# A minibinder for a bacterial polyketide cyclase

The target is a bacterial polyketide cyclase.

Target sequence: MIELTKKTITILAPIERVFEHVINMENYKFWFPDVIAIQANDTRPHASVGKTYIETLAIAGCDQTLTIKVVECVKNTTFVTQGDLVGILPQMTVCFWENELGCQLELSYHSREPALNEQSPIITRLRENLAPRAEVGLTQLKHLLENP

Starting binder sequence: SKEIQRLQNEALKDYLEARKNVAGNPELVSKLRVLYTSLMVFLFEQTNPKHIIKGLERMLEFLKKVISENDDKKIKKIMDDFAKEFDEYVKKVQ

A model of the two together, with the target as the first chain:
Amino acid sequence: MIELTKKTITILAPIERVFEHVINMENYKFWFPDVIAIQANDTRPHASVGKTYIETLAIAGCDQTLTIKVVECVKNTTFVTQGDLVGILPQMTVCFWENELGCQLELSYHSREPALNEQSPIITRLRENLAPRAEVGLTQLKHLLENP
Amino acid sequence: SKEIQRLQNEALKDYLEARKNVAGNPELVSKLRVLYTSLMVFLFEQTNPKHIIKGLERMLEFLKKVISENDDKKIKKIMDDFAKEFDEYVKKVQ
Repeated sequence: MIELTKKTITILAPIERVFEHVINMENYKFWFPDVIAIQANDTRPHASVGKTYIETLAIAGCDQTLTIKVVECVKNTTFVTQGDLVGILPQMTVCFWENELGCQLELSYHSREPALNEQSPIITRLRENLAPRAEVGLTQLKHLLENP
Repeated sequence: SKEIQRLQNEALKDYLEARKNVAGNPELVSKLRVLYTSLMVFLFEQTNPKHIIKGLERMLEFLKKVISENDDKKIKKIMDDFAKEFDEYVKKVQ
């Protein structure tokens, strides 16, 4: 897998509340940029490994859909999802830990696309696109959780 | 925006069909995936609708050539030519 971006933020809220908000992927549209809609695609509980969602996101100003699958969830520690977006195959990883101020959260994205490598100019451009979106997304997540 | 949506949907459909056409050749499958990734990156970066439409039309023209060709050597040349032409287009409209 190739790392596309990694961002860290401190959220002045209890780790349990931060975790509970993030593992419900139906909340993703409220904090990550360009997510138009995301809804559960099965009846499994949120954060259940194997749970799927259908995400609608804006690409070039138009709606595109992909399936998001929960592949790992460890309470108050780690949450991992994988998307089936053709050509990129994104993985989202969120790590959580307590600090004196509240919750520290690390958001990272990787590509699972086997045709890509670290030296590809395409990877550099994809990193440049995703980094500011992840920064905005974490800032919005912080705002939402600190101002309930 | 309806035109861009239609072209994006068509591009995905044609990509999947082109991938089936080259499925017996892992090198061509890999190169096709790289080229489609180039389109996805372009679509994430570009905001000008005219440039988006032209980029999608170029990808569609390329994909249709791959679908209609059966000779792997000819397909490889089509892919090599497109890779160069699309990279030049992306640089031009940045």

All structures and binding effects described here are computed rather than measured, and may be mistaken.

## The contact at the target's Ala60

The first mutant has lysine in place of Ile52, a residue of the binder's helix 3 that rests against the target's Ala60. Computed binding goes down sharply from that of the starting design, which remains the parent sequence. No reliable pose emerges, but a likely cause is that alanine's methyl group offers nothing to compensate a partly buried charge.

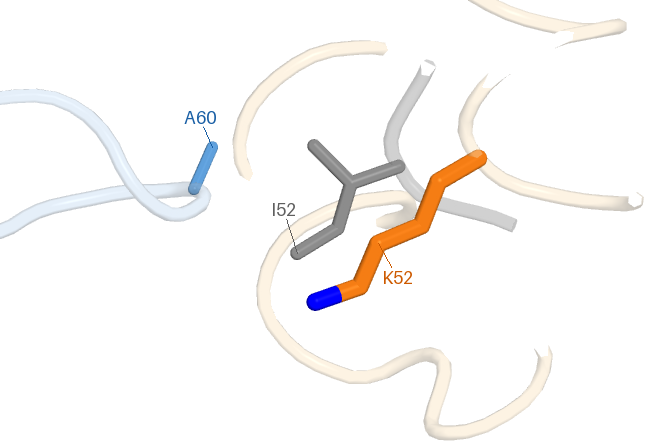
Lysine in place of Ile52 beside the target's Ala60, with the old side chain gray, the new one orange and the target blue. In every panel, a dashed line is a polar contact in that particular model; the text goes by what most predictions agree on, which may be fewer bonds.

Leu43, in helix 2, touches the target's Ile59 and Ala60 and shares a backbone-to-backbone hydrogen bond with the latter. With isoleucine in its place, computed binding goes far down, and the binder cannot be placed with confidence. The two side chains are isomers, so shape is the probable cause: branching next to the main chain may hinder the close approach of the two backbones.

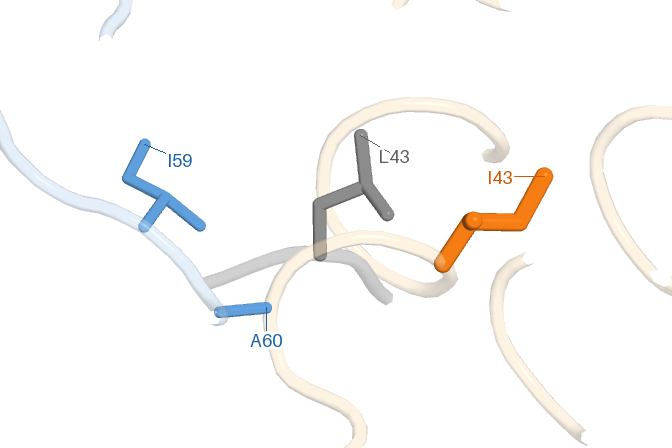
Isoleucine in place of Leu43, with the target's Ile59 and Ala60.

## The periphery and the target's Val86–Gly87 loop

The next mutant combines histidine in place of Asn21 with serine in place of Gln94. Asn21, in helix 1, has no lasting contact with the target, while Gln94, at the end of the chain, only grazes the target's Arg125. Computed binding goes up greatly, and both edits enter the parent sequence. Neither new residue holds a contact with the target, although the binder's Tyr36 now reaches the target's Gly87. The contacts do not explain so large a gain, and neither edit can be credited alone.

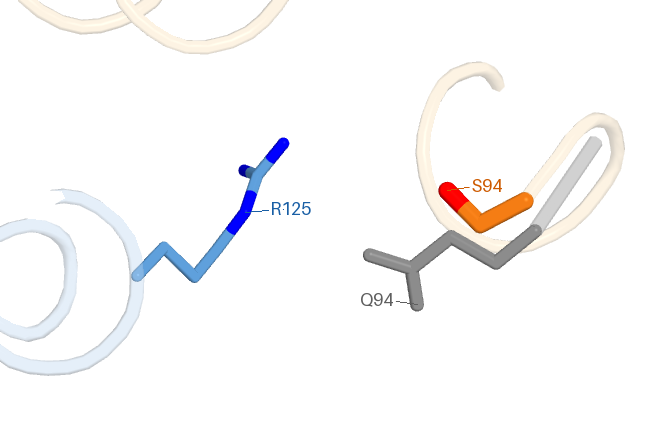
Serine in place of Gln94, with the target's Arg125.

Thr37, in helix 2, hydrogen-bonds to the backbone of the target's Gly87 and fits against Gly87, Leu116 and Ile122. Leucine in place of Thr37 sends computed binding steeply down, leaving no dependable model of the complex. Leucine has no hydroxyl to make the hydrogen bond, and is probably too bulky for the space.

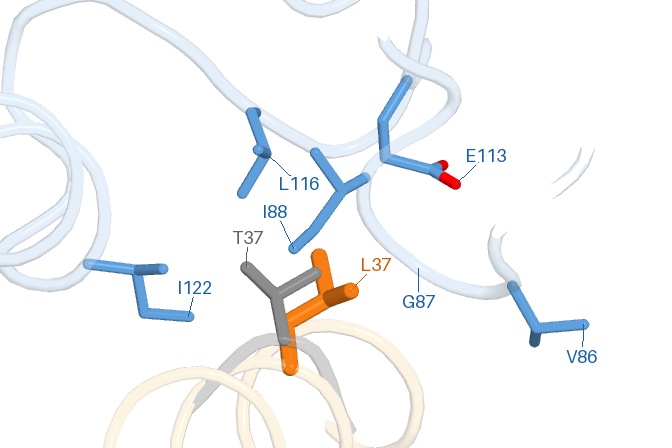
Leucine in place of Thr37, among target residues including Gly87, Leu116 and Ile122.

Glutamate in place of Gln46 adds a negative charge at a binder loop position with no persistent target contact. Computed binding stays about level, and the edit is not kept. The glutamate finds no steady partner on the target either, and presumably remains surrounded by water.

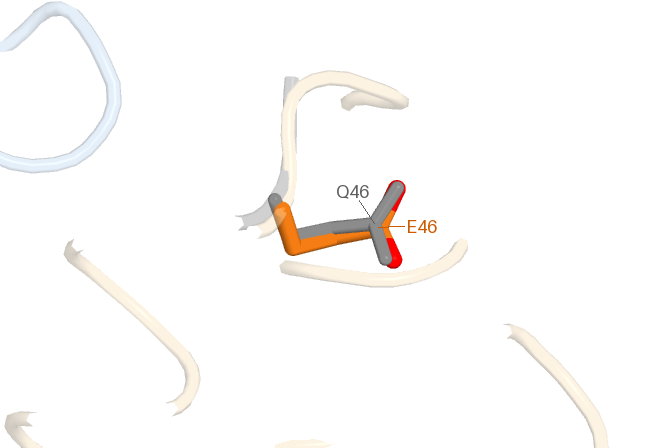
Glutamate in place of Gln46, with no target residue near enough to be drawn.

Another mutant has tyrosine in place of Leu12, which lies in helix 1 against the target's Val86. Computed binding goes down a long way, and the pose becomes uncertain. A rigid ring tipped with a hydroxyl is likely both too long and too polar for this small hydrophobic contact.

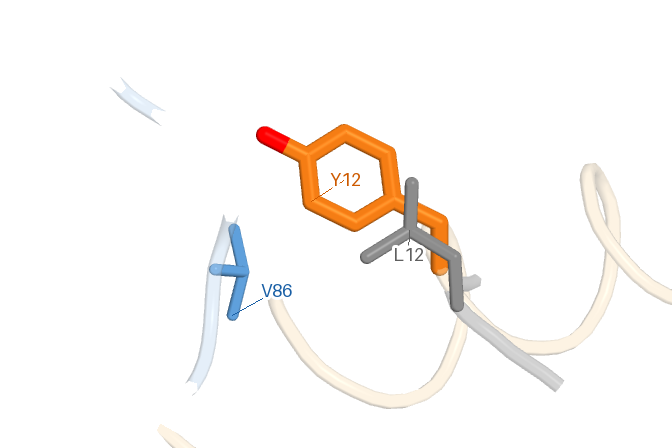
Tyrosine in place of Leu12, with the target's Val86.

## The face of the binder's helix 2

Valine in place of Leu12 is paired with arginine in place of Phe44. In the parent sequence, Leu12 meets the target's Val86, and Phe44, in helix 2, lies on the target's Ile59 and Ile88. Computed binding goes down heavily, with no trustworthy pose. A charge set against two isoleucines is a plausible cause, but the shorter valine may also fall short of its partner, and the effects cannot be separated.

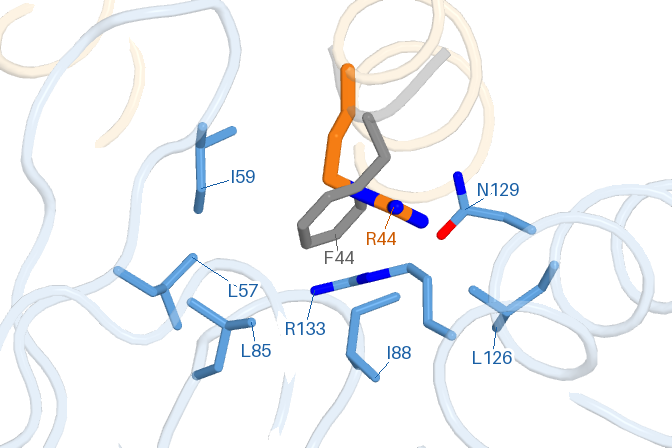
Arginine in place of Phe44, laid onto the pose of the parent sequence, with target residues including Ile59, Ile88 and Leu126.

The following mutant has isoleucine in place of Thr37 and aspartate in place of Glu45. Thr37 supplies the hydrogen bond to the target's Gly87, while Glu45 lies along the target's Arg125 and forms a salt bridge with it. Together the edits drive computed binding far down, and no clear arrangement of the complex is found. Isoleucine retains threonine's branching but lacks its hydroxyl, and aspartate retains the charge with less reach. Either loss could be responsible.

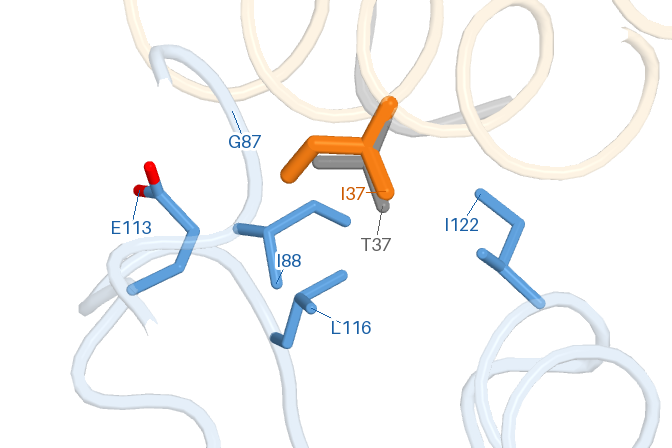
Isoleucine in place of Thr37, with target residues including Gly87, Leu116 and Ile122.

The binder's Arg33 stretches across the target's Glu113, Pro114 and Ala115, making a salt bridge with Glu113. When tyrosine stands in its place, computed binding goes down sharply and the new contacts cannot be assigned. A neutral ring cannot replace the charge pair, and may follow this loop less well than a flexible chain does.

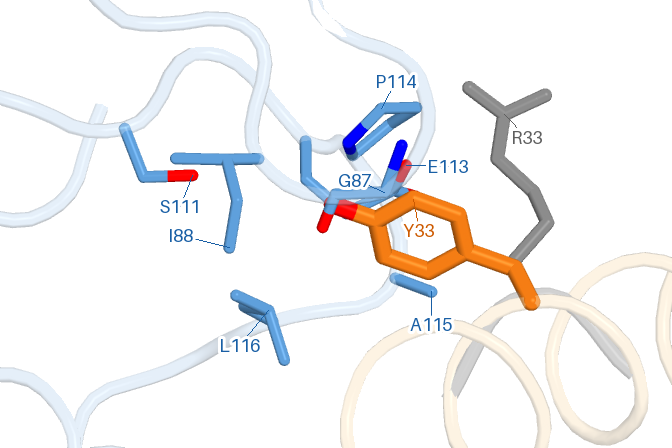
Tyrosine in place of Arg33, laid onto the pose of the parent sequence, with target residues including Glu113, Pro114 and Ala115.

Glutamine in place of Phe42 comes together with tryptophan in place of Glu45. Phe42 only brushes the target's Arg125, whereas Glu45 rests on it and pairs with its charge. Computed binding goes down by a wide margin, without a reliable pose. Tryptophan cannot form the salt bridge, and losing the phenylalanine might disturb the binder's own packing, but the share of each edit is unknown.

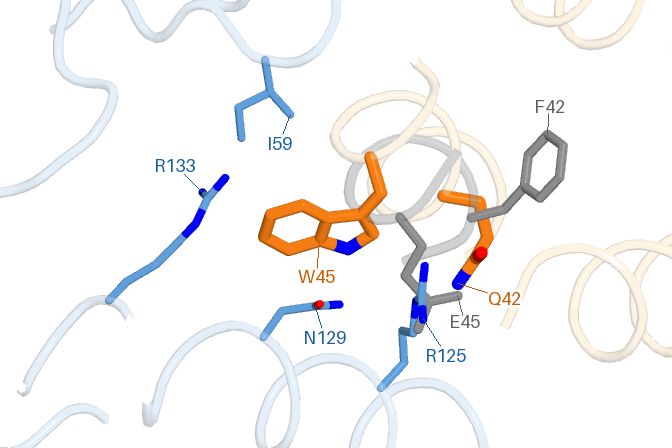
Tryptophan in place of Glu45 and glutamine in place of Phe42, with target residues including Arg125 and Asn129.

Histidine in place of Phe44 changes the ring that covers the target's Ile59 and Ile88. Computed binding goes steeply down, and the binder's position is left in doubt. Histidine is aromatic but smaller and more polar, which suggests that this patch depends on a broad hydrophobic surface. The earlier mutant with arginine here fits that reading.

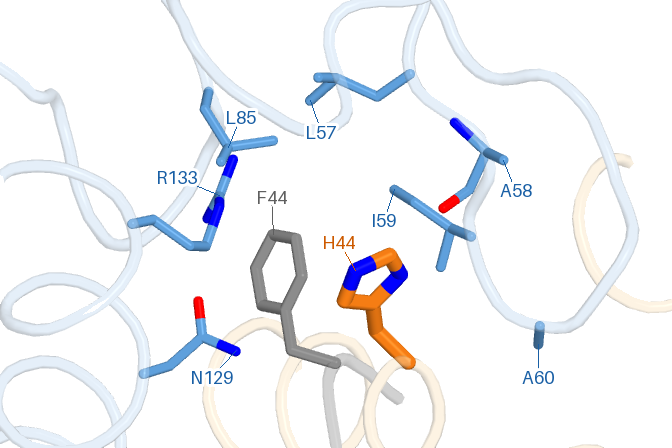
Histidine in place of Phe44, with target residues including Ile59, Leu85 and Asn129.

One mutant restores asparagine in place of His21 and puts glutamate in place of Ser38. His21 has no regular partner on the target, and Ser38, in helix 2, lightly touches the target's Ile122. Computed binding goes far down, with no convincing pose. A larger, charged side chain may be poorly tolerated beside the isoleucine, but the reversal at position 21 could also undo the earlier gain.

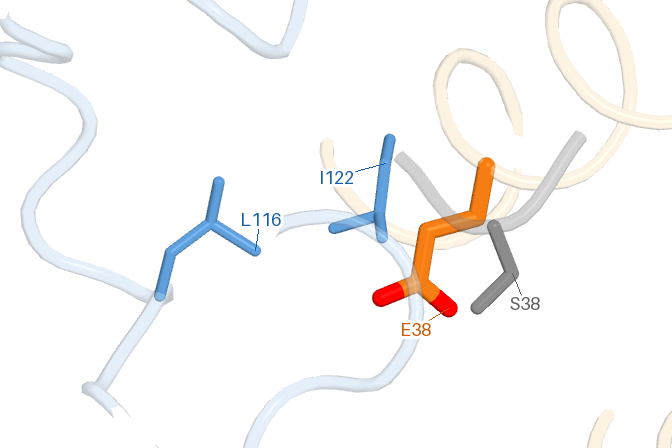
Glutamate in place of Ser38, with the target's Leu116 and Ile122.

## The binder's helix 1 and the flanking contacts

Gln8, in helix 1, hydrogen-bonds to the target's Gln64 and to the backbone of its Ile59. With methionine in place of Gln8, computed binding goes up, and the edit joins the parent sequence. Methionine nestles against the same two target residues. Elsewhere, the binder's Phe44 gains contact with the target's Leu126, and Glu45 no longer lies along the target's Arg125, though their salt bridge survives. A flexible nonpolar chain probably costs less to remove from water than an amide, which may outweigh the lost hydrogen bonds.

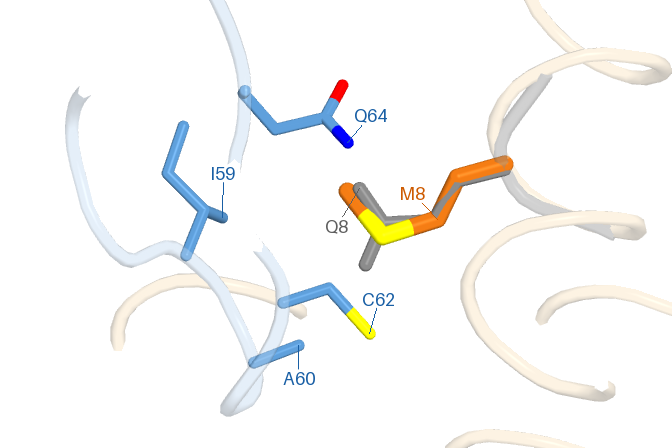
Methionine in place of Gln8, with the target's Ile59, Ala60, Cys62 and Gln64.

Valine in place of Ile52 shortens the helix 3 side chain that meets the target's Ala60. Computed binding is essentially unchanged, and the parent sequence keeps isoleucine. Valine still reaches Ala60. Taken with the lysine mutant, this suggests that nonpolar character matters more here than exact size.

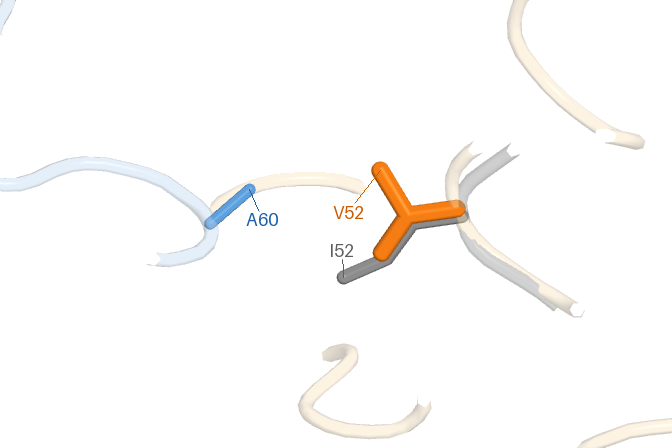
Valine in place of Ile52, with the target's Ala60.

Phenylalanine in place of Leu12 revisits the helix 1 contact with the target's Val86. Computed binding goes down, so leucine stays. The ring still touches Val86 and the binder's Met8 picks up the target's Cys62, but Phe44 parts from the target's Leu126. The extra bulk may shift how the binder sits. Tyrosine's larger penalty could reflect its hydroxyl, although that edit belongs to an earlier parent sequence.

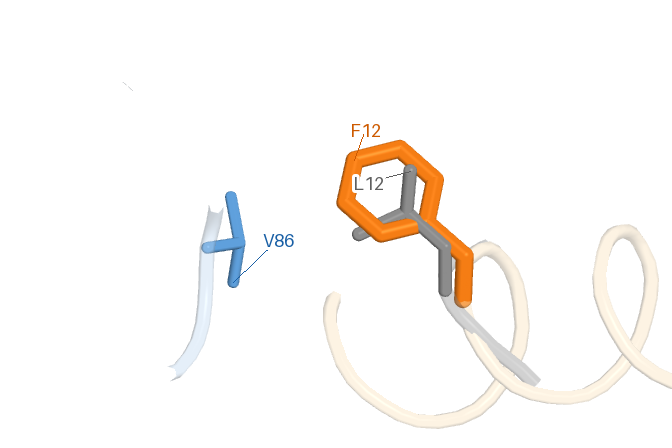
Phenylalanine in place of Leu12, with the target's Val86.

Tyrosine in place of Glu45 alters the salt-bridge partner of the target's Arg125, this time with no accompanying edit. The change brings computed binding down and is not carried forward. Tyrosine leans on Arg125, and the binder's Phe44 gains a contact with the target's Leu85 and a backbone hydrogen bond to its Asn129, while Arg33 loses touch with the target's Ala115. The added contacts apparently do not make up for the missing charge pair.

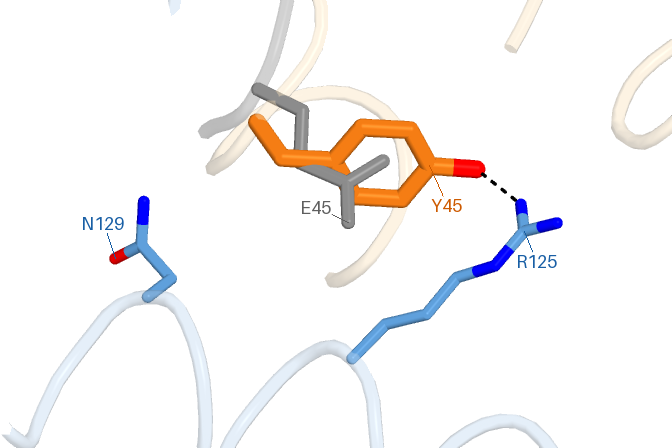
Tyrosine in place of Glu45, with the target's Arg125 and Asn129.

Tyr15, about a turn along helix 1 from Leu12, also rests on the target's Val86. Histidine in place of Tyr15 leaves computed binding much as it is, and the parent sequence retains tyrosine. Histidine only skims Val86, and the binder's Tyr36 and Met40 lose contact with the target's Gly87 and Ile88, respectively. These contacts seem to contribute little, which also cautions against crediting Tyr36 for the earlier gain.

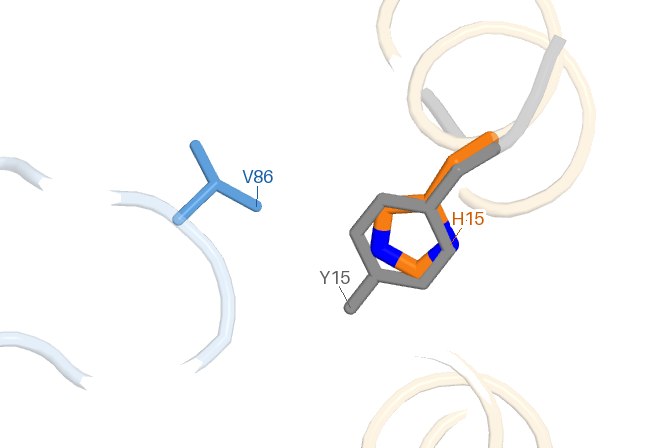
Histidine in place of Tyr15, with the target's Val86.

## The interface as a whole

The best design of the series has methionine in place of Gln8, histidine in place of Asn21 and serine in place of Gln94. Its computed binding is far above that of the starting design, and its interface is predicted with confidence.

Final binder sequence: SKEIQRLMNEALKDYLEARKHVAGNPELVSKLRVLYTSLMVFLFEQTNPKHIIKGLERMLEFLKKVISENDDKKIKKIMDDFAKEFDEYVKKVS

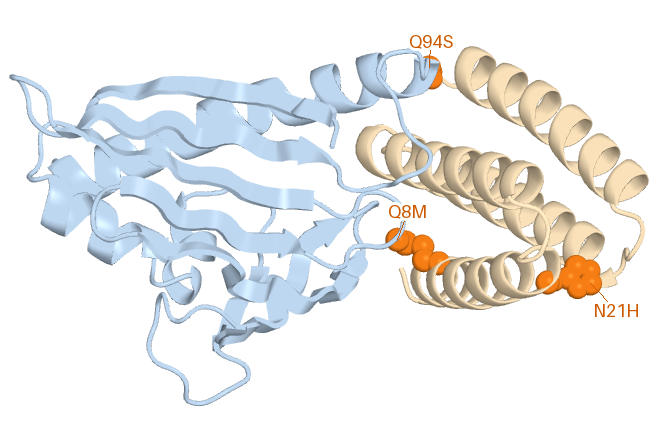
The whole final complex, with the target pale blue, the binder pale orange and the side chains that differ from the start as orange spheres.

The predictions favor a binder whose helix 2 presents a closely fitted hydrophobic face. They prefer phenylalanine at position 44, against the target's Ile59, Ile88 and Leu126, and leucine over isoleucine at 43, beside the target's Ala60. They also favor polar residues with specific partners on the target: Arg33 for Glu113, Thr37 for the backbone of Gly87, and Glu45 for Arg125. The binder's Val34, Tyr36, Met40 and Val41 complete this face, but their preferences are untested.

On helix 1, the predictions prefer methionine to glutamine at position 8 and leucine to an aromatic ring at 12, while 15 accepts tyrosine or histidine. Position 52, in helix 3, takes isoleucine or valine. His21 and Ser94 are favored as a pair, for reasons the contacts do not reveal. The edits to avoid, by these predictions, are those that bring charged or polar groups to positions 44 and 52, add bulk at 12 or 37, or give up either salt bridge or the hydroxyl of Thr37.